A tryptophan, set in a helix among isoleucines and a leucine, is the landmark of this binding site. The target is a DUF6270 domain-containing protein from Phenylobacterium sp., possibly one domain of a longer chain. The binder is a 63-residue minibinder with two helices. All structures here come from modeling, and every effect on binding is predicted from them, not measured.

Target sequence: MAKVAIIGSCITRDIWPILEEPTPELLYLSRTSLPSLVAPPVVGLEPIADQPQGGISRSQRNSVLADLQKTAMEALVAYRPTHIILDFIDERYDLLQAGDALITHSWDLQESGYLGQPWAAGARRIPRTSDEAKTLWRAAAPAFVEALRTRGLLEARIIL

Starting binder: RFYFVVLNDMSFEERVDAMEEDRLDEEEFYDSLEDDDDDDDDEIREQKKEYARQIKKDIKENQ

The two are predicted to dock like this:
Amino acid sequence: MAKVAIIGSCITRDIWPILEEPTPELLYLSRTSLPSLVAPPVVGLEPIADQPQGGISRSQRNSVLADLQKTAMEALVAYRPTHIILDFIDERYDLLQAGDALITHSWDLQESGYLGQPWAAGARRIPRTSDEAKTLWRAAAPAFVEALRTRGLLEARIIL
Amino acid sequence: RFYFVVLNDMSFEERVDAMEEDRLDEEEFYDSLEDDDDDDDDEIREQKKEYARQIKKDIKENQ
């Protein structure tokens, strides 16, 4: 029986509903680009009160938090998917560099309130179109595949 | 342009190259689809269905 994990967008999450079919068990990971996903977590992250912004849902906030804390790979390991679908929608975002961390500069992050915290004060934006961002992505792809391999997740079928 | 690539039968370097090539080709496609949920016309809805059919085919054919 397929256990599907998705790193990407609601377009991919909703492939069963659009065909009017029941949705299987899913792990849905969103708002995390590949360079961010494999990077170290933010140091000095602080909790935020329950309504940091009026503009994002709690699900969106949880996705932002997962990107800052780098919990996606742990979630994949715990879930043990048979199929991993990557749709790369989140690669459209710039990166932020904060210390050793790389962060997905998503619209959700910008509305979350986390960028007002001290760790973000010196963060550097890396435009997605820059040579630096391209180099970081080229490094992240093999790191992601290697992380899957070392965790025993390459038995999963990876669908792009 | 819309490609589905299965990485399990590739060398490590081929997997990396496939991921980079697919990222560059598909980023525009997904961006165009995500922003129109409330205003989807029949054309966009059919594109989403075609995408869904292909992914389900890839899941099924490799079980």
């Amino acid at each position: 029986m397929a256990k599907v994990a998705i790193i990407g967008s609601c377009i991919t999450r909703d492939i069963w509903p659009i065909l009017e079919e029941p949705t299987p068990e899913l792990l849905y990971l969103s708002r995390t680009s590949l360079p961010s996903l494999v990077a170290p977590p933010v140091v000095g992250l602080e909790p935020i009160a329950d309504q940091p912004q009026g503009g994002i849902s709690r699900s969106q906030r949880n996705s932002v938090l997962a990107d800052l804390q780098k919990t996606a790979m742990e979630a994949l390991v715990a879930y043990r998917p048979t199929h991993i679908i990557l749709d790369f929608i989140d690669e459209r975002y710039d990166l932020l560099q904060a210390g050793d961390a790389l962060i997905t500069h998503s619209w959700d992050l910008q509305e979350s309130g986390y960028l007002g915290q001290p760790w973000a004060a010196g963060a550097r934006r890396i435009p997605r179109t820059s040579d630096e961002a391209k180099t970081l992505w080229r490094a992240a792809a093999p790191a992601f595949v290697e992380a899957l391999r070392t965790r025993g997740l390459l038995e999963a079928r990876i669908i792009l | 342009r819309f490609y589905f690539v299965v990485l399990n039968d590739m060398s490590f370097e081929e997997r990396v190259d496939a991921m980079e090539e697919d990222r560059l080709d598909e980023e525009e496609f997904y961006d165009s689809l995500e922003d129109d949920d409330d205003d989807d016309d029949d054309e966009i809805r059919e594109q989403k269905k075609e995408y869904a059919r292909q992914i389900k085919k890839d899941i099924k054919e490799n079980q």

Substitutions are always in the binder, and target residues are marked as such. Each variant is built on and compared with the reference, the best design so far, beginning with the starting binder.

## Variant 1: N8Q+V16A+I55F

I55, in the second helix, rests against target I15 and I85, while N8 and V16 have no stable contacts. Modeling suggests that, with these substitutions, the binder loses much of its affinity. No reliable bound structure emerges. Phenylalanine may be too bulky between the two isoleucines, but the three effects cannot be separated.

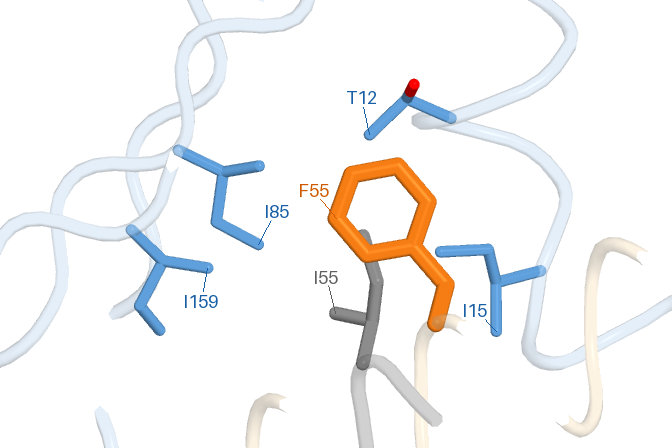
I55F near target I15 and I85, with the old side chain in gray, the new one in orange and target residues in blue. Throughout, dashed lines are the polar contacts of just the one model drawn; some don't hold up in repeat predictions, and the text doesn't count them.

## Variant 2: I59E

I59, late in the second helix, lies against target H83 and makes a backbone hydrogen bond to it. For I59E, predicted binding is far lower. The model cannot place the binder with confidence, probably because a carboxylate is costly to bury where a hydrocarbon side chain sat.

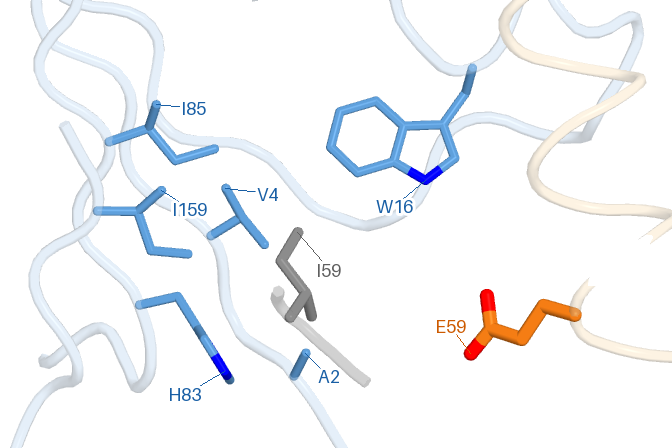
I59E, overlaid on the earlier pose, near target W16, H83 and I85.

## Variant 3: R23L

R23, in the first helix, leans on target E91 and W137. The R23L change seems to hurt predicted binding badly, and the bound position becomes uncertain. Arginine can lie along an aromatic ring while offering positive charge to a nearby acid; leucine likely lacks both the reach and the charge needed.

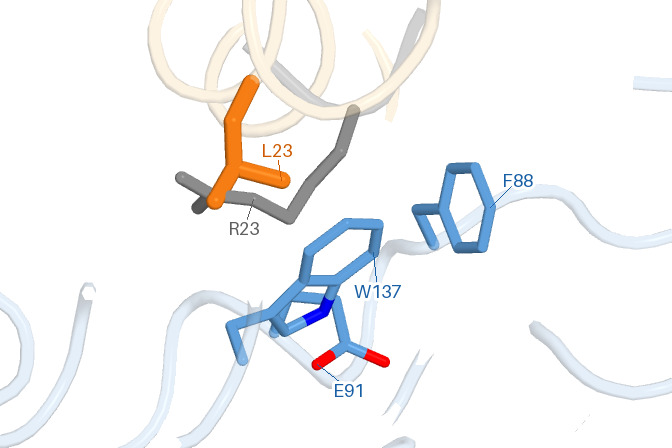
R23L, overlaid on the earlier pose, near target F88, E91 and W137.

## Variant 4: F4L+F12R+A52F

F4 grazes target I159 and L160, F12 has no consistent partner, and A52 nestles against target I15 and L19. Modeling suggests a large loss of affinity, with no dependable pose. A ring in place of alanine's methyl group could push the second helix away, though either other substitution could be responsible.

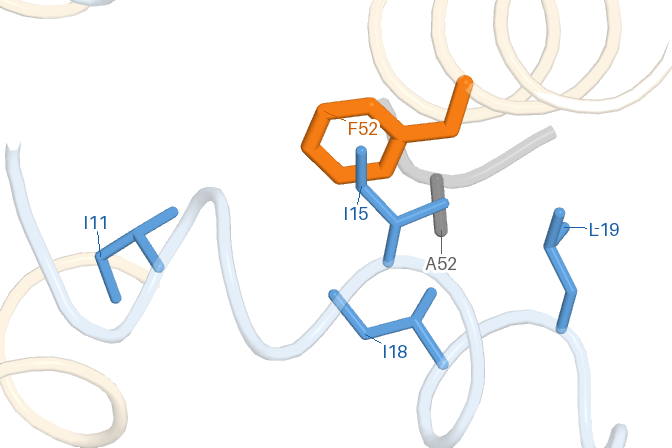
A52F near target I15 and L19.

## Variant 5: Y3F

Y3, in the N-terminal loop, has no lasting target contact. For Y3F, predicted binding is steady. F3 brushes target L160, and binder R15 picks up target V145. The lost hydroxyl apparently contributes little, and the reference stays.

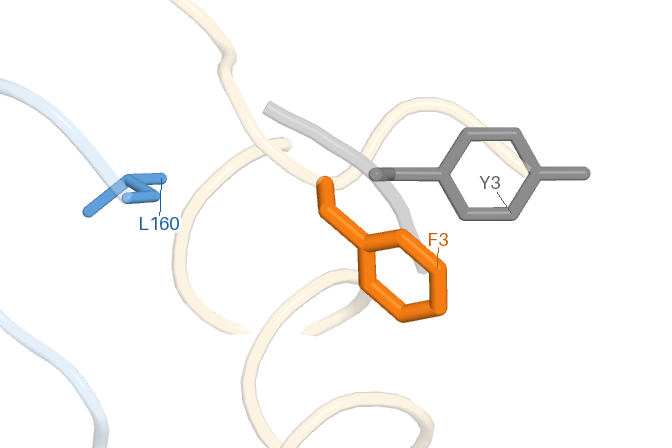
Y3F near target L160.

## Variant 6: L7F+E20D+Y30N

Y30, in the first helix, covers target D87 and I89. E20 only skims target K134, W137 and R138, and L7 has no stable contact. The combined change seems to hurt predicted binding. Losing the tyrosine ring may matter, but with three substitutions and no trustworthy pose, the cause remains open.

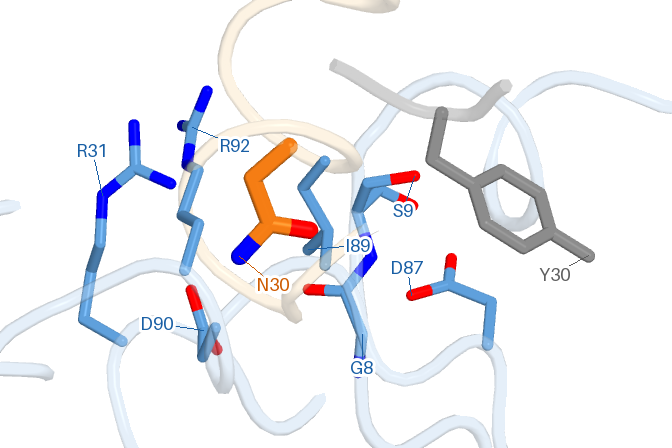
Y30N, overlaid on the earlier pose, near target D87, I89 and R92.

## Variant 7: K48M

K48, in the second helix, touches target I18. Modeling suggests that, with K48M, the binder retains its affinity. Methionine keeps target I18 and adds target I11, while binder L33 loses that same residue. Gains and losses elsewhere may cancel, and K48 is kept.

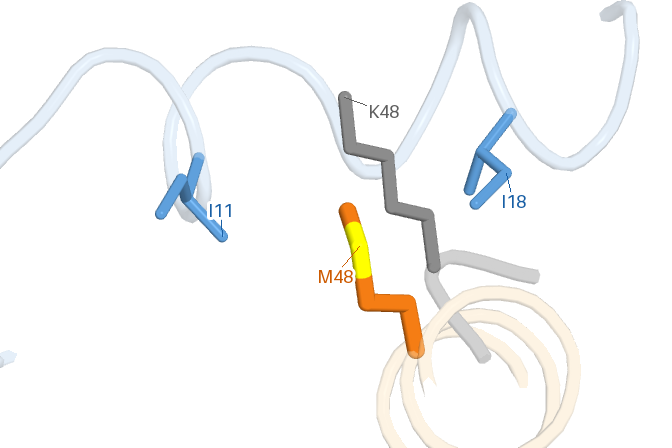
K48M near target I11 and I18.

## Variant 8: K56I

K56, in the second helix, lies on target W16, the landmark tryptophan, and forms a salt bridge with target E21. For K56I, predicted binding is higher. Isoleucine gives up the bridge but contacts both I15 and W16 of the target. Exposed salt bridges are often worth little, so covering more nonpolar surface is plausibly the better trade. This variant becomes the reference.

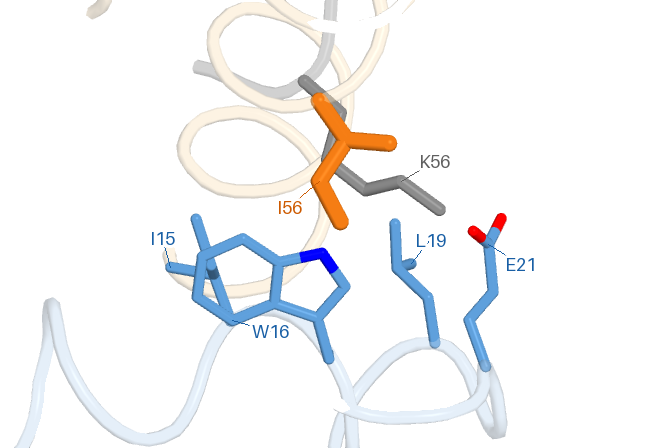
K56I near target I15, W16 and E21.

## Variant 9: N62H

N62, in the C-terminal tail, touches target R157 and makes a backbone hydrogen bond to target H83. The N62H change seems to do nothing to predicted binding. Histidine preserves both contacts and adds a hydrogen bond to target R157, which may merely replace one to water. It is not adopted.

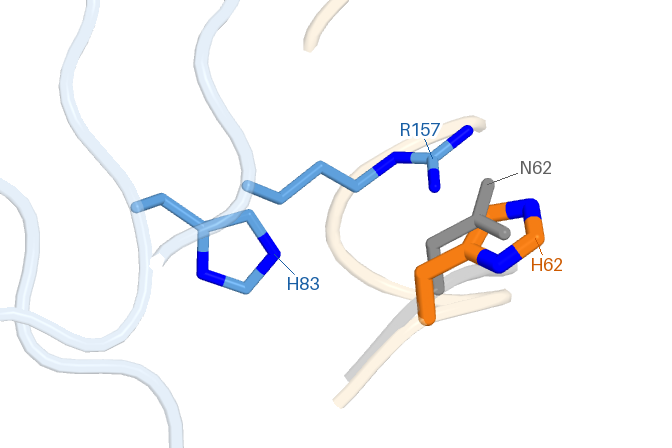
N62H near target H83 and R157.

## Variant 10: V6I

V6, in the N-terminal loop, sits against target R157. Modeling suggests that affinity holds with V6I. The longer side chain also reaches target I159, but the added surface is probably too small to matter. The reference keeps valine.

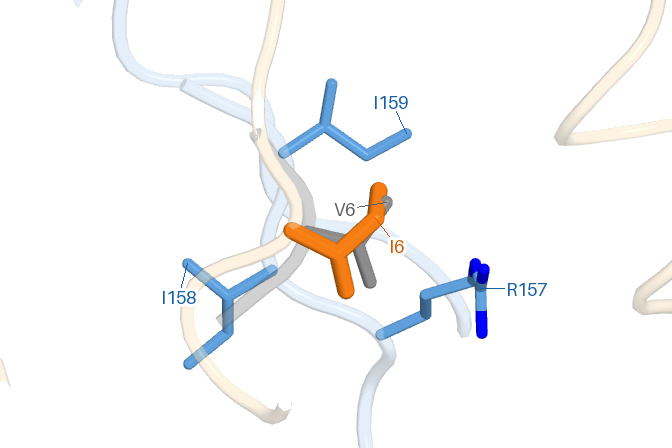
V6I near target R157 and I159.

## Variant 11: A52D

A52 still contacts target I15 and L19. For A52D, predicted binding is about the same. Aspartate keeps only target I15, and neighboring binder Y51 exchanges its hydrogen bond to target T12 for one to the backbone of target L160. Such adjustments may let a small charged residue fit beside this nonpolar patch. A52 stays.

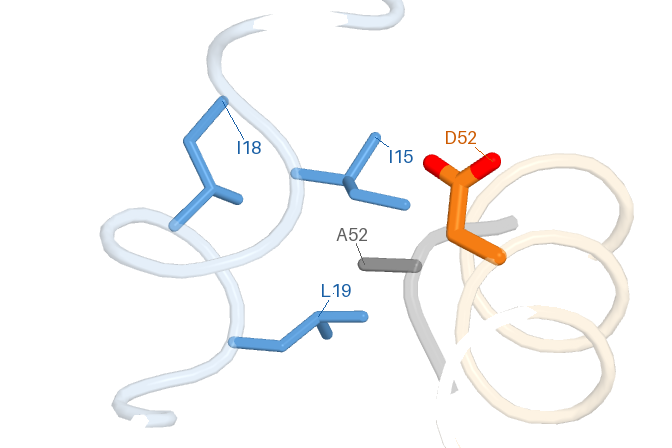
A52D near target I15 and L19.

## Variant 12: D17A+Y30N+D58E

In this reference, D17 has no regular contact, Y30 spans target I11, D87 and I89, and D58 forms a salt bridge with target R157. The combined change seems to hurt predicted affinity. E58 keeps the bridge, but N30 hardly reaches target I89. The N-terminal loop also loses contacts, including the backbone hydrogen bond from binder L7 to target I158. That loosening could explain the loss, though no single substitution can be blamed.

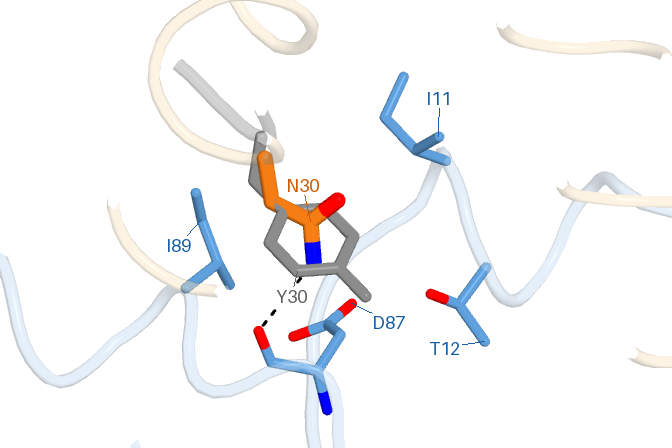
Y30N near target I11, D87 and I89.

## Variant 13: E26R+Y30A+L33N

E26, in the first helix, touches target F88. Y30 covers target I11, D87 and I89, and L33, just past the helix, meets target I11. Modeling suggests that the binder retains its affinity. R26 moves to target D87, while A30 and N33 lose their contacts. Unless R26 compensates, the tyrosine ring is dispensable, so its removal alone is a weak explanation for the losses seen with Y30N. The reference is unchanged.

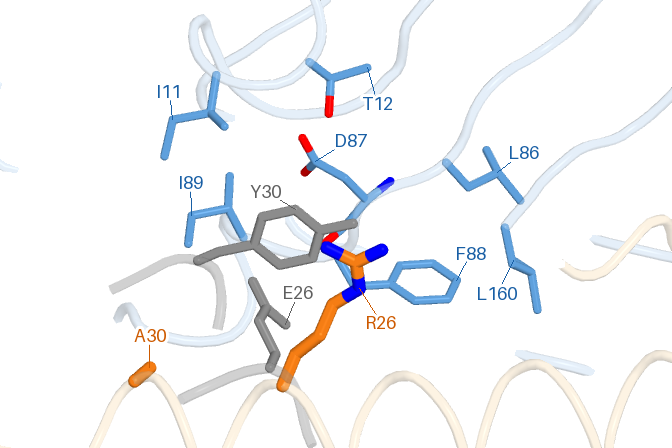
E26R+Y30A near target I11, D87, F88 and I89.

## Variant 14: E20L

E20, in the first helix, now lies against target W137 and forms a salt bridge with target R138. For E20L, predicted binding is steady. The binder shifts, bringing L20 onto target E91 and W137 and breaking the backbone bond between binder L7 and target I158. New packing may offset the lost polar contacts. E20 is retained.

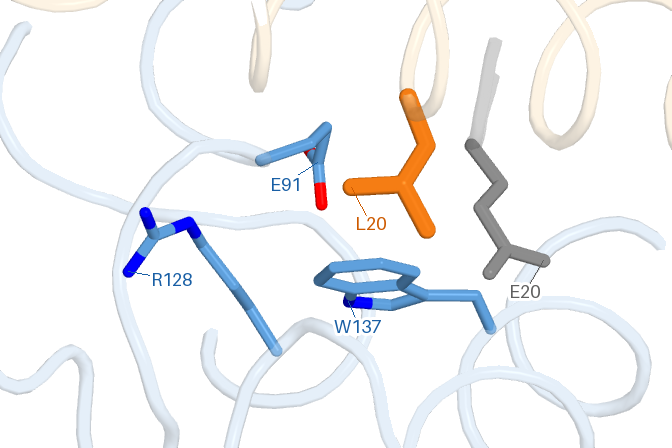
E20L near target E91 and W137, with the old binder overlaid on the new pose.

## Variant 15: F12I+M19Q+A52M

M19, in the first helix, fits among target F88, W137, A141 and F144. F12 touches target P142 and V145, and A52 touches target I15 and L19. The combined change seems to hurt predicted binding, and no convincing complex forms. A polar amide in methionine's aromatic surroundings is one suspect, and extra bulk at binder position 52 is another.

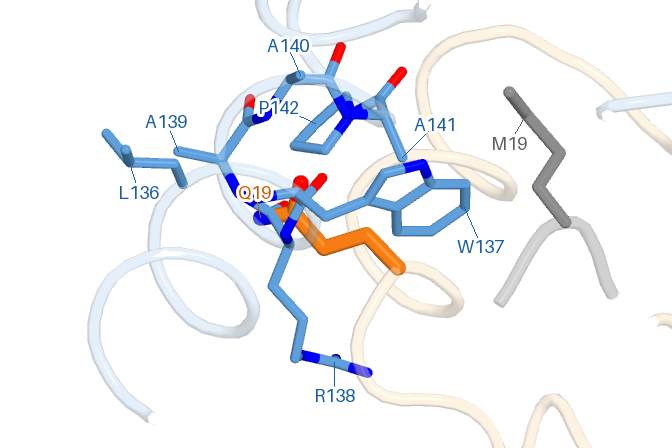
M19Q, overlaid on the earlier pose, near target W137 and A141.

## Variant 16: I56L

I56 rests on target I15 and W16. Modeling suggests that affinity is preserved with I56L. Leucine keeps both partners and adds target L19, while binder I59 slips off target W16. Nonpolar character appears to matter more here than exact branching. Isoleucine stays.

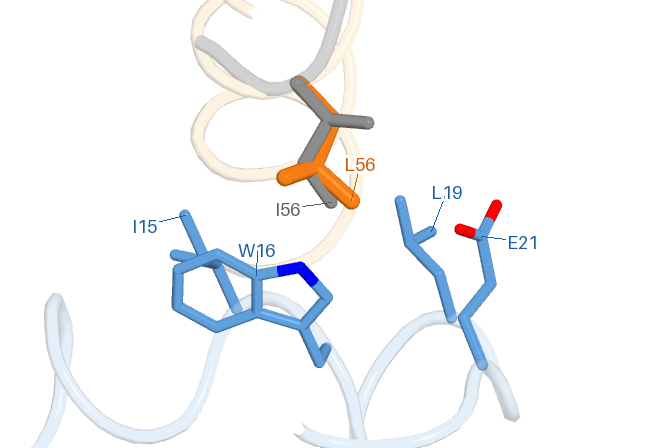
I56L near target I15, W16 and L19.

## Variant 17: V5A+D22S+F29Y

V5 touches target L160 and shares a backbone hydrogen bond with it. In the first helix, D22 lies against target F88 and L160, and F29 has no settled contact. For this variant, predicted binding is far higher. A5 and S22 keep their predecessors' contacts, while Y29 engages target I11 and I89. Serine may help by removing a charge from nonpolar surroundings, and tyrosine by adding packing, but their contributions and alanine's are not isolated. All three enter the new reference.

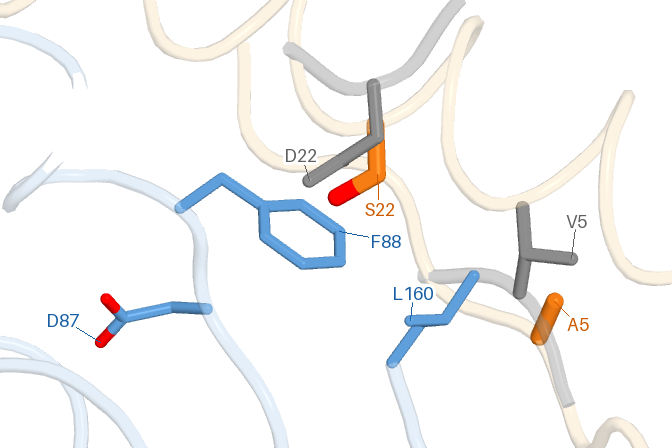
V5A+D22S near target D87, F88 and L160.

## Variant 18: F12Y+A18E+D36A

F12 contacts target P142 and V145, A18 just grazes target L160, and D36, between the helices, has no steady partner. The combined change seems to hurt predicted binding severely. Y12 keeps only target P142, and binder R15, V16 and M19 lose target V145, A141 and F144, respectively. The new hydroxyl or the glutamate may unseat the first helix from this nonpolar face. The variant is dropped.

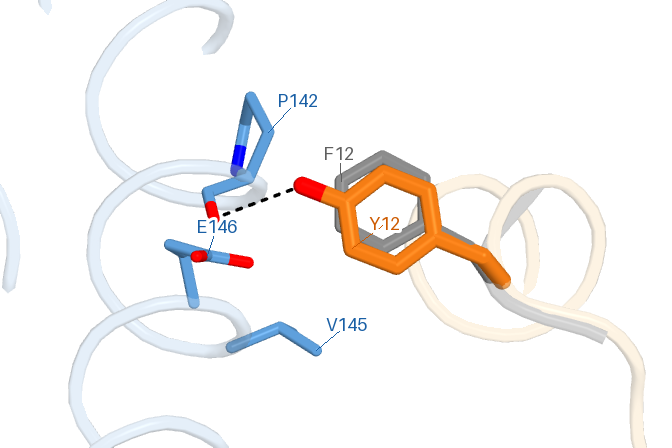
F12Y near target P142, V145 and E146.

## Variant 19: I55V

I55 sits among target I15, I85 and I159. Modeling suggests that, with I55V, the binder retains its affinity. Valine loses target I85 but keeps the other two, which apparently suffice. The reference keeps isoleucine.

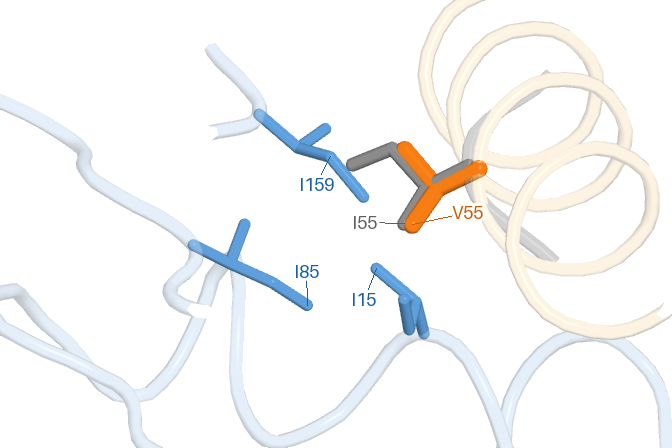
I55V near target I15, I85 and I159.

## The final design

The best design is variant 17, carrying V5A+D22S+F29Y+K56I. Its predicted binding is far better than the starting binder's, and its interface is modeled with confidence.

Final binder: RFYFAVLNDMSFEERVDAMEESRLDEEEYYDSLEDDDDDDDDEIREQKKEYARQIIKDIKENQ

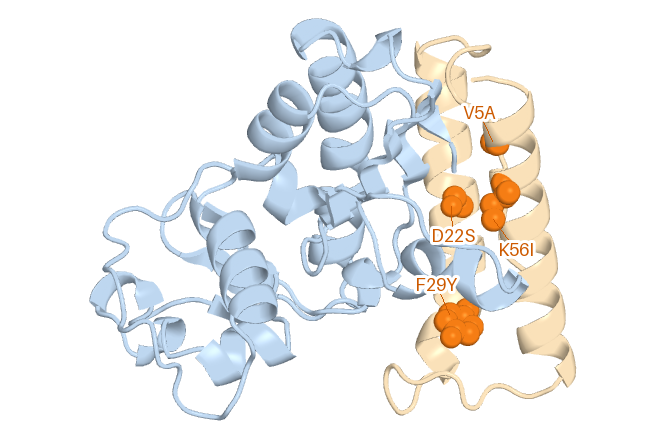
The final complex, with the target in pale blue, the binder in pale orange and side chains that differ from the start as orange spheres.

## What this target wants

Along the second helix, the predictions favor aliphatic side chains at binder positions 55, 56 and 59, facing target I15, W16, H83 and I85. Isoleucine or leucine suits 56, and isoleucine or valine suits 55. Glutamate at 59 is best avoided. Bulky residues at 52 and phenylalanine at 55 are suspect, though tested only in combinations.

On the first helix, the predictions favor keeping R23, rather than leucine, beside target E91 and W137. Less directly, they support nonpolar F12 and M19 against target F88 and the face running from A141 to V145. They favor S22 and Y29 as a set with A5, whose N-terminal loop forms backbone hydrogen bonds with target I158 and L160.

Binder positions 3, 6, 20, 48 and 62 tolerate the substitutions tried individually, but an extra contact there brings no clear predicted gain.